# Substitutions in a nanobody directed at HmoA

The target is the bacterial heme-degrading monooxygenase HmoA.

Target sequence: MVLEVADLRAADGGGEAFESTIRHGLDAVLSTSRGFVGYQLRRSVESPDRYLLMIEWASVEDHTVGFRESAAYEQWSAIVRPVFRGAPNVEHFALRASSTSER

Starting nanobody sequence: ELQLVESGGGLVQAGGSLTVSCAASGFTRKILGQGWSRQAPGKERELVAAIDSDGKTFYADTVKGRFTISRDNAKNTLYLQMNSLKPEDTAMYYCAALAERRGSSDGWATAYWGQGTQVTVSG

A model of the two together, with the target as the first chain:
Amino acid sequence: MVLEVADLRAADGGGEAFESTIRHGLDAVLSTSRGFVGYQLRRSVESPDRYLLMIEWASVEDHTVGFRESAAYEQWSAIVRPVFRGAPNVEHFALRASSTSER
Amino acid sequence: ELQLVESGGGLVQAGGSLTVSCAASGFTRKILGQGWSRQAPGKERELVAAIDSDGKTFYADTVKGRFTISRDNAKNTLYLQMNSLKPEDTAMYYCAALAERRGSSDGWATAYWGQGTQVTVSG
């Protein structure tokens, strides 16, 4: 399990149009990528044009090799890059601790 | 848990039409988006069409103008109308949904997949 964190800037200042576009980009990721586990999109409260897109992958290789070298990556890029201001900052994190309160 | 069941696949002649359906059951949490993917023998699964919760649609270039995605919210059923079918459209068609994880309070969404329905287009 590895967490991809993409730090995004919305070219239009953010909101429903930007968020809908990101969700459509994720349809491409889901359809052709092995190892996709789930995602979360969060909007900065302090900076409403800033978002964190967090994607869980089964392994770094599923993202960096499987996805990035696929037709799905090209579909993703074509859908979402027009709505970014600048290049996103992307890093990967390993899970070290977690808990749940849901029963 | 969310279950997706595809139906409507079959054998059809080139130039013909077919509608495949995807019924969703077992989940009342928000569905964020739904779509159809397909996988032909020896090829990677590819996105065919998608529709989000606001009704905005996406189509792969290979199906634009021939395929139409739609959703019946009262029946929780997703449709793919396929017209002007070609032998190249022969594939297993999979329904997918993005939805909030059951039992999660952390705002994570995940993908749910059906088992697929076979569409075979003969020349």

All structures and effects described here come from computational prediction, and none has been measured.

## 1. F58N+S104R+A111V

With F58N+S104R+A111V (numbered sequentially along the chain), the predicted hold of the binder on the target is essentially unchanged. In the binder's CDR2, Phe58 lies against target His24 and Ile79, whereas Asn58 hydrogen-bonds to target Gln75. In CDR3, Val111 keeps alanine's contact with target Phe36, loses Leu30 and pairs its backbone with Val37, while position 104 stays free. The binder shifts, and gains and losses appear to cancel. The starting design remains the template, the best design so far.

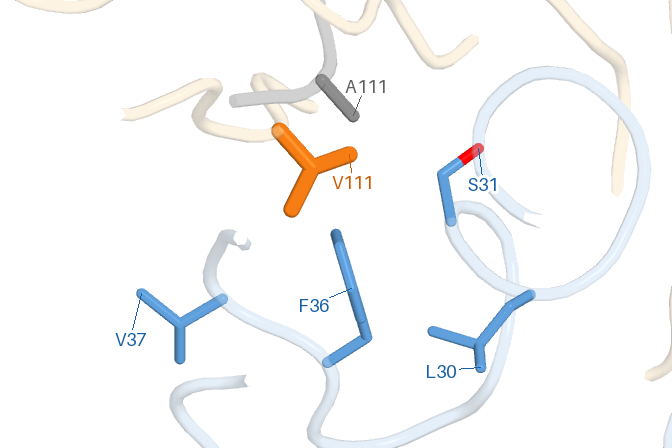
A111V beside target Leu30, Phe36 and Val37, with the old side chain gray, the new one orange and target residues blue. Each close-up shows one of several predicted models, with close polar atoms joined by dashes; the text follows the consensus of the predictions, so the two can differ.

## 2. K56R+S104D+W108I+T110R

In the K56R+S104D+W108I+T110R variant, the binder's predicted hold is much weaker. The template's Trp108 spreads over target Leu3, Gly38, Tyr39, Gln40 and Met54, all in strands. The variant cannot be placed reliably, so its contacts are unknown. Isoleucine probably covers too little of this surface to replace a broad indole ring, although the other substitutions may contribute.

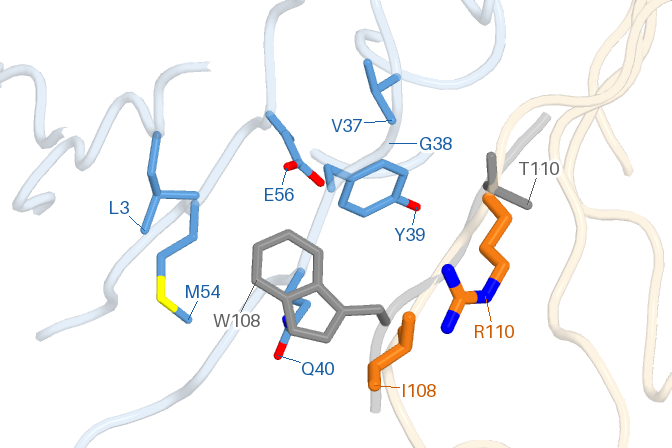
W108I and T110R with target Leu3, Tyr39, Met54 and Glu56.

## 3. K56R+S104D+S105P+A109P

After K56R+S104D+S105P+A109P, the computed affinity is far lower. The template's Ala109 rests against target Tyr39, and their backbones share a hydrogen bond. Proline lacks an amide hydrogen and restricts the backbone, so it could spoil this pairing, while a second proline at 105 could reshape CDR3. No dependable model of the complex is available to confirm either idea.

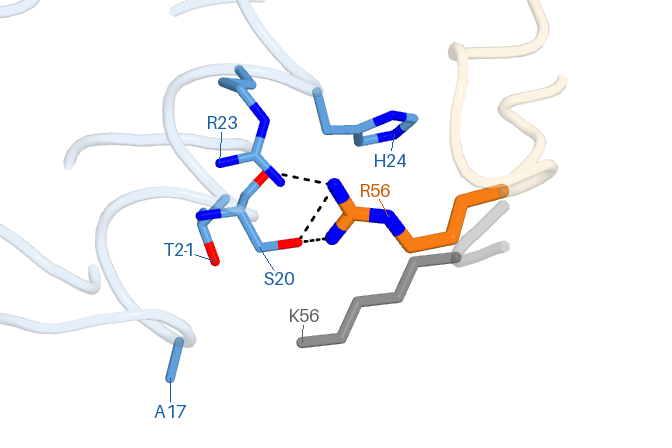
K56R near target Ser20, Arg23 and His24.

## 4. A50I+L98G+A111D

The predicted affinity of A50I+L98G+A111D, set against the template, comes out far behind. Binder Leu98 and Ala111 cover a hydrophobic patch formed by target Leu30, Phe36 and Tyr39, and binder Ala50 sits against target Asp27. The new arrangement is uncertain, but each change is plausibly costly: glycine removes packing, aspartate brings charge to a nonpolar surface, and isoleucine may crowd the target helix.

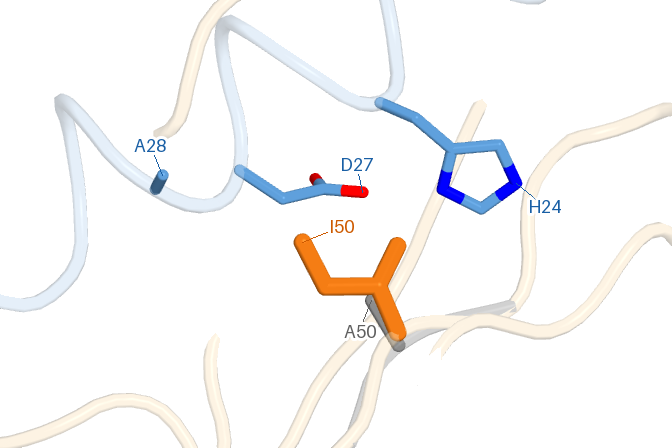
A50I, laid onto the template's pose, with target His24, Asp27 and Ala28.

## 5. D52Q+G103H+W108Y

With D52Q+G103H+W108Y, the modelled hold loosens greatly. In the template, Asp52 hydrogen-bonds to target Ser20, and Gly103 has no lasting partner. The variant finds no well-defined position. Tyrosine keeps an aromatic ring at binder position 108, but is smaller and more polar than tryptophan and may suit target Leu3 and Met54 less well.

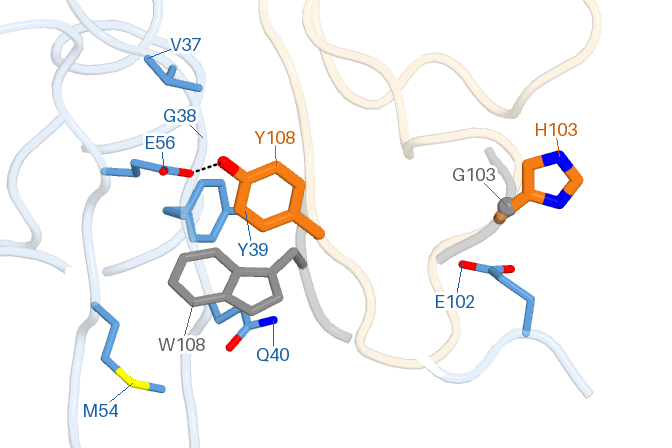
W108Y and G103H with target Tyr39, Gln40, Met54 and Glu102.

## 6. K56R+S105P+A109P

In the K56R+S105P+A109P variant, the binder's hold is predicted to be much weaker. This is variant 3 without S104D, and its placement is equally doubtful, so the added aspartate is not needed for the loss. Disruption of the backbone bond between binder Ala109 and target Tyr39 remains a reasonable explanation, though A109P is not isolated.

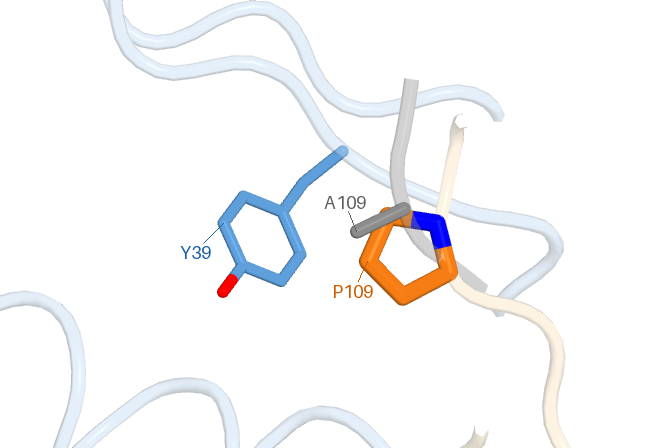
A109P beside target Tyr39.

## 7. I51L+D52R+S104N+W108M

After I51L+D52R+S104N+W108M, the expected affinity is far lower. The template's Ile51 only grazes target His24, whereas its Asp52 bonds to target Ser20 and its Trp108 covers the target strands. With the new geometry unresolved, one can only infer that flexible methionine is a poor substitute for a flat ring, or that arginine is too long for position 52.

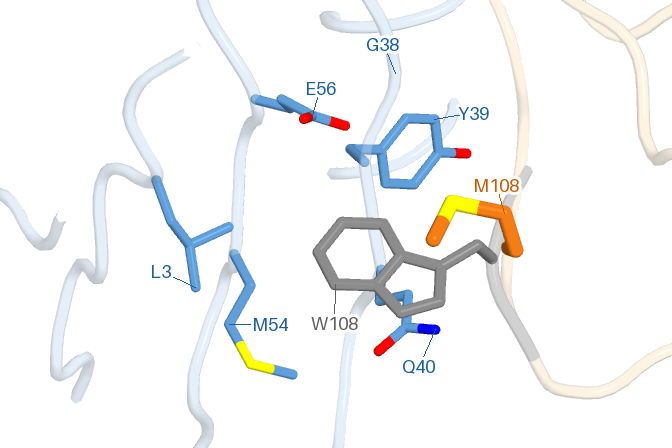
W108M with target Leu3, Tyr39, Gln40 and Met54.

## 8. A50F+S53Q+S104N

Set against the template, A50F+S53Q+S104N comes out far behind in computed affinity. Neither binder serine has a persistent target contact, but binder Ala50 lies directly against target Asp27. A phenyl ring may not fit where a methyl group did, as suspected for isoleucine in variant 4, although neither complex is modelled with confidence.

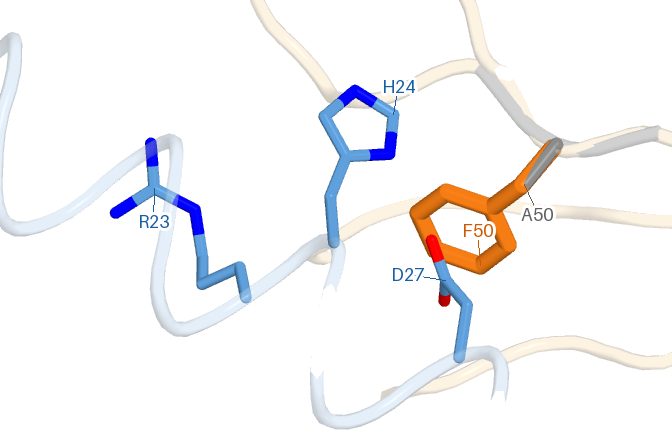
A50F, laid onto the template's pose, with target Arg23, His24 and Asp27.

## 9. L32T+S53D+L98W

With L32T+S53D+L98W, the predicted hold loosens. The template's Leu98 fits against target Leu30 and Tyr39, while its CDR1 residue Leu32 merely brushes target Arg23 and Tyr39. How the variant sits is unclear. Taken with the glycine in variant 4, the result suggests that position 98 suits a hydrophobic side chain of medium size.

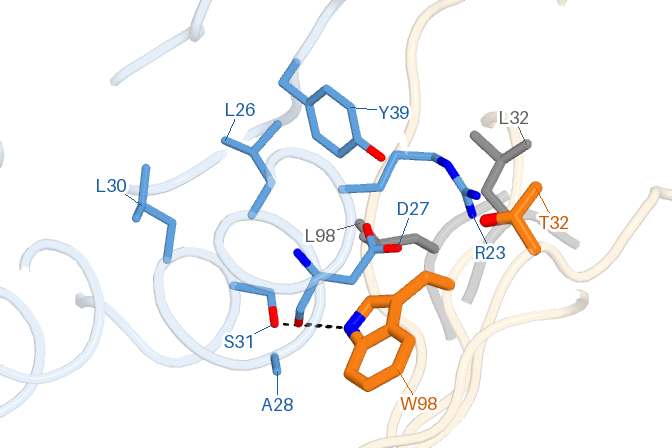
L98W and L32T with target Arg23, Asp27, Leu30 and Tyr39.

## 10. K56I+W108P+A111L

In the K56I+W108P+A111L variant, the modelled hold is much weaker. All three binder positions touch the target in the template: Lys56 at His24, Trp108 around Tyr39, and Ala111 at Leu30 and Phe36. No trustworthy arrangement emerges afterward. Proline is a likely contributor, since it both removes the indole and constrains the loop.

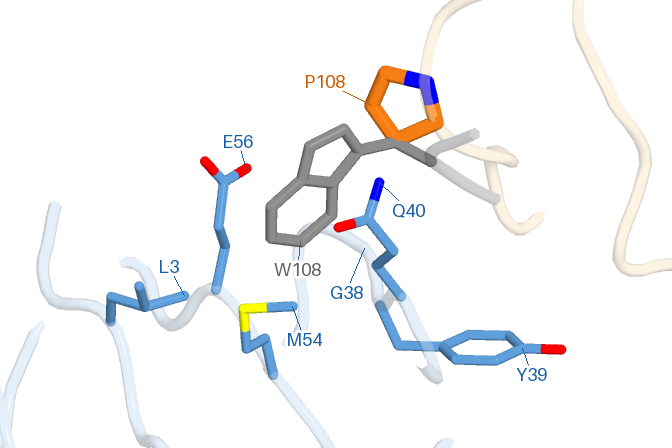
W108P, laid onto the template's pose, with target Leu3, Tyr39 and Met54.

## 11. R29L+G103D+S104F

After R29L+G103D+S104F, the predicted affinity is lower. None of the replaced binder residues has a steady partner, and only Phe104 acquires one, target Glu102, whose charge is an indifferent match for a phenyl ring. The binder shifts, its Leu47 moving from target Asp27 and Ala28 to Thr32, and its Arg45 leaving target Ser31. Other contacts form, however, and these changes do not clearly explain the decline.

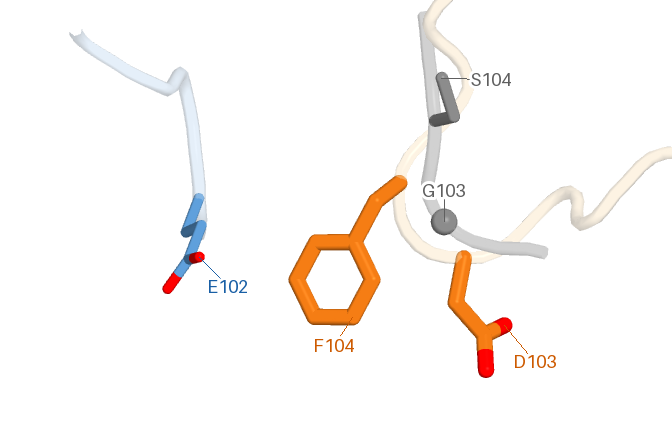
S104F and G103D with target Glu102.

## 12. L32K+W108F+A109P

The computed affinity of L32K+W108F+A109P falls far behind that of the template. Binder Leu32, Trp108 and Ala109 all meet target Tyr39, the first only lightly. The new contacts cannot be assigned, but a smaller ring beside a proline may undermine both packing and backbone pairing. Whether phenylalanine alone would be tolerated remains open.

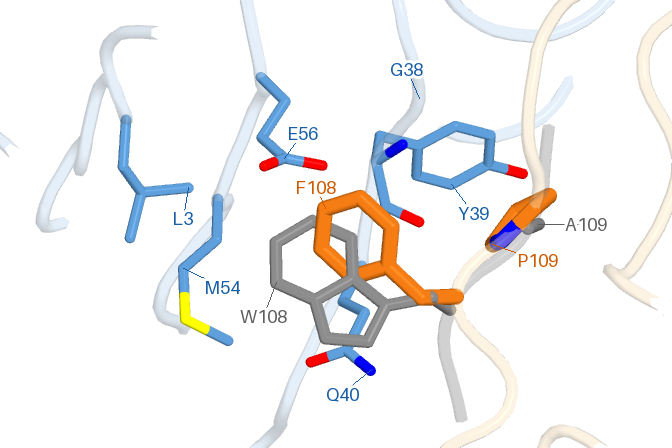
W108F and A109P with target Gly38, Tyr39, Gln40 and Met54.

## 13. D54F+K56G+S104A+G107E

With D54F+K56G+S104A+G107E, the expected hold loosens sharply. Replacing binder Asp54 removes a like charge near target Glu16, yet any benefit is outweighed and the binding mode becomes uncertain. Glycine at 56 may slacken CDR2 where it bonds to target His24, and glutamate may be hard to accommodate where binder Gly107 skims target Tyr39 and Gln40.

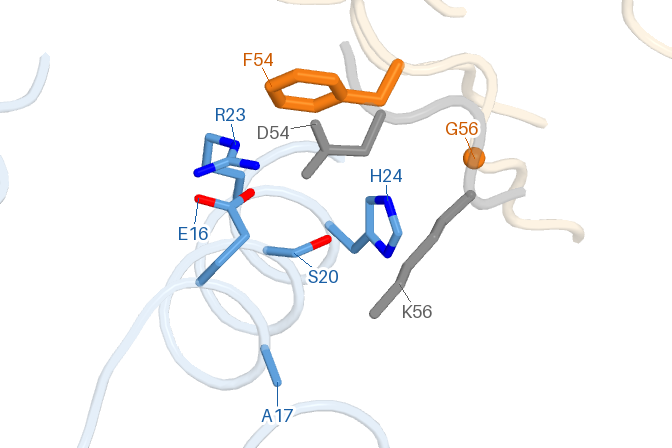
K56G and D54F with target Glu16, Ser20 and His24.

## 14. K56R+F58I+E100R+T110R

In the K56R+F58I+E100R+T110R variant, the binder's predicted hold is stronger. Where binder Lys56 has a backbone hydrogen bond with target His24, Arg56 lies along that histidine and bonds to both the side chain and backbone of target Ser20. As the binder shifts, its Ile58 meets target Ala28 and Val29 in place of His24 and Ile79. Binder Arg110 trades threonine's bond to the target Val37 backbone for a salt bridge with Glu56, while binder Arg100 has no steady partner.

Arginine's reach and multiple hydrogen-bond donors plausibly help, but no single substitution can be credited. K56R and T110R also occur in variant 2, which strengthens the suspicion against W108I there. This variant becomes the template.

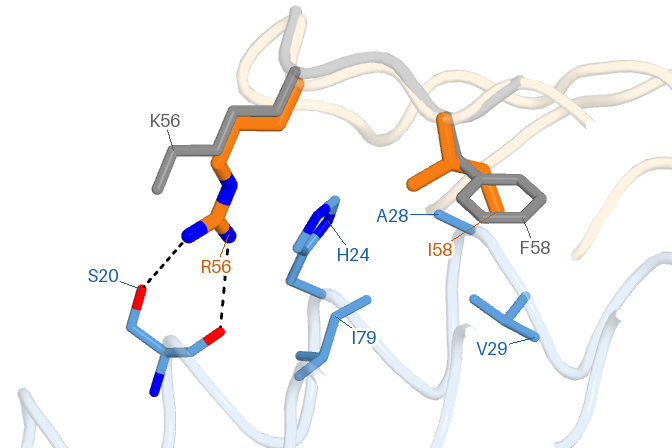
F58I and K56R, with the old binder laid onto the new pose, beside target Ser20, His24, Ala28 and Val29.

## 15. R56N+D106F+G107H

After R56N+D106F+G107H, the computed affinity is far lower than that of the new template. Asparagine is probably too short to reproduce the contacts of binder Arg56 with target Ser20 and His24. Bulky residues at 106 and 107 could also disturb the backbone hydrogen bond between binder Asp106 and target Gln40. The modelled complex is too uncertain to distinguish these effects.

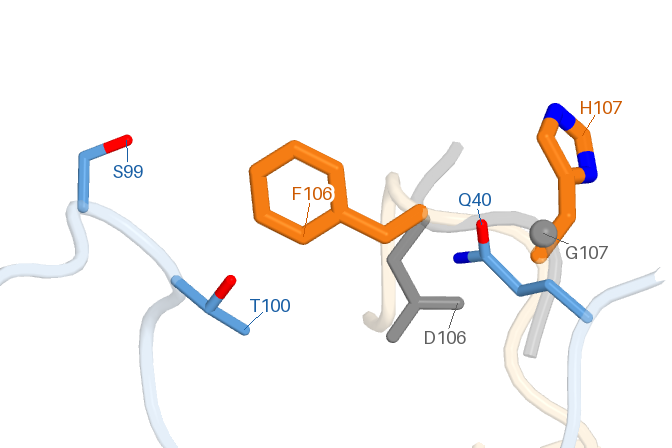
D106F and G107H with target Gln40, Ser99 and Thr100.

## 16. R56M+G107A+A111V

The predicted affinity of R56M+G107A+A111V, set against the template, comes out far behind. Binder Met56 still lies against target His24 but loses the hydrogen bonds to Ser20. Binder Val111 preserves the contacts with target Phe36 and Val37, binder Ala107 only brushes target Gln40, and binder Ile58 moves from target Ala28 to Gln75. Because A111V also appears in the neutral variant 1, the lost bonds or the loss of glycine's flexibility are likelier causes.

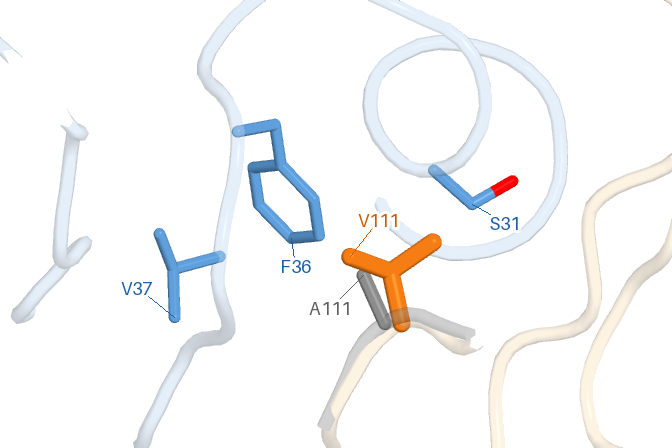
A111V with target Ser31, Phe36 and Val37.

## 17. L32I+G33P+R56E+D106E

With L32I+G33P+R56E+D106E, the modelled hold loosens greatly. A glutamate side chain cannot donate hydrogen bonds to target Ser20 as binder Arg56 can. Proline may also distort CDR1, where binder Leu32 and Gly33 lightly touch target Asp27. Both explanations are inferred from the template, since the variant has no reliable placement.

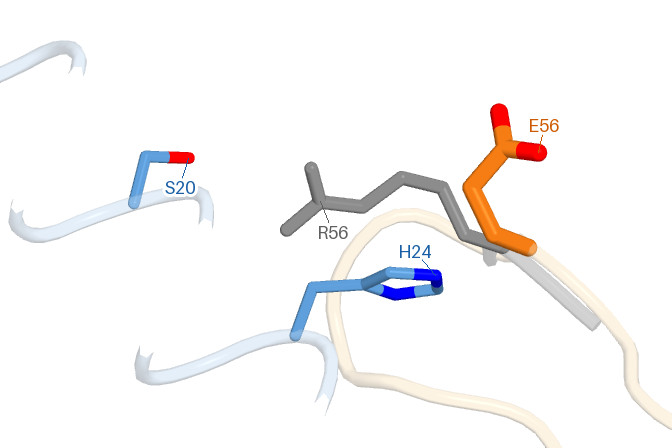
R56E beside target Ser20 and His24.

## 18. R29F+Q34M+D52S

In the R29F+Q34M+D52S variant, the binder's hold is predicted to be stronger. Binder Met34 grazes target Leu30, whereas glutamine grazes Asp27. Binder Ser52 gives up aspartate's hydrogen bond to target His24 and only lightly touches His24 and Asp27, and binder position 29 still has no steady partner. Nearby, binder Leu47 moves onto target Ser31 and binder Ala50 onto target Asp27.

These modest contacts do not readily explain the gain. Serine may relieve repulsion from target Asp27, and methionine may suit the nonpolar Leu30. All three substitutions are retained.

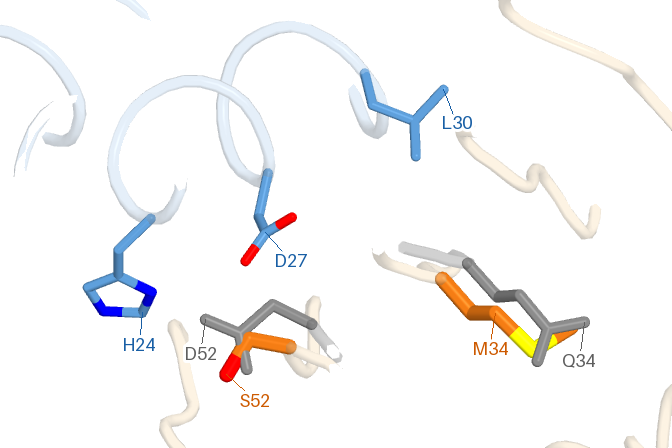
D52S and Q34M with target His24, Asp27 and Leu30.

## What HmoA asks of a binder

Variant 18 is the best design overall, with a predicted affinity far above that of the start. It carries R29F+Q34M+D52S+K56R+F58I+E100R+T110R.

Final sequence: ELQLVESGGGLVQAGGSLTVSCAASGFTFKILGMGWSRQAPGKERELVAAISSDGRTIYADTVKGRFTISRDNAKNTLYLQMNSLKPEDTAMYYCAALARRRGSSDGWARAYWGQGTQVTVSG

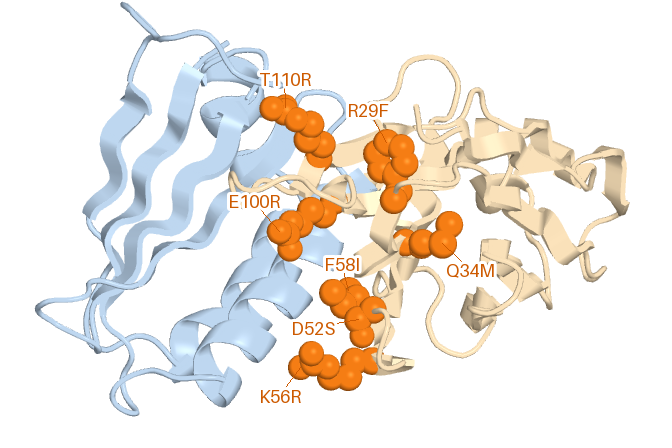
The final complex, with the target pale blue, the binder pale orange and side chains that differ from the start as orange spheres.

The predictions favor a CDR3 that pairs with the target strand, with binder Asp106, Ala109 and Ala111 making backbone hydrogen bonds to target Gln40, Tyr39 and Val37 respectively. They favor tryptophan at binder position 108 to cover target Leu3, Tyr39 and Met54, and a medium hydrophobic residue at 98 against target Leu30, Phe36 and Tyr39.

Facing the target helices, the favored binder has a long hydrogen-bond donor, Arg56, at target Ser20 and His24. Its nonpolar Ile58 lies among target His24, Ala28 and Ile79, and its positions 50 and 52 are small and uncharged near target Asp27.

The predictions disfavor replacing binder Trp108 or Arg56, enlarging Ala50 or Gly107, placing proline at 109, and bringing charge to 111. Because every variant combines several substitutions, each of these preferences is an inference from the pattern of results.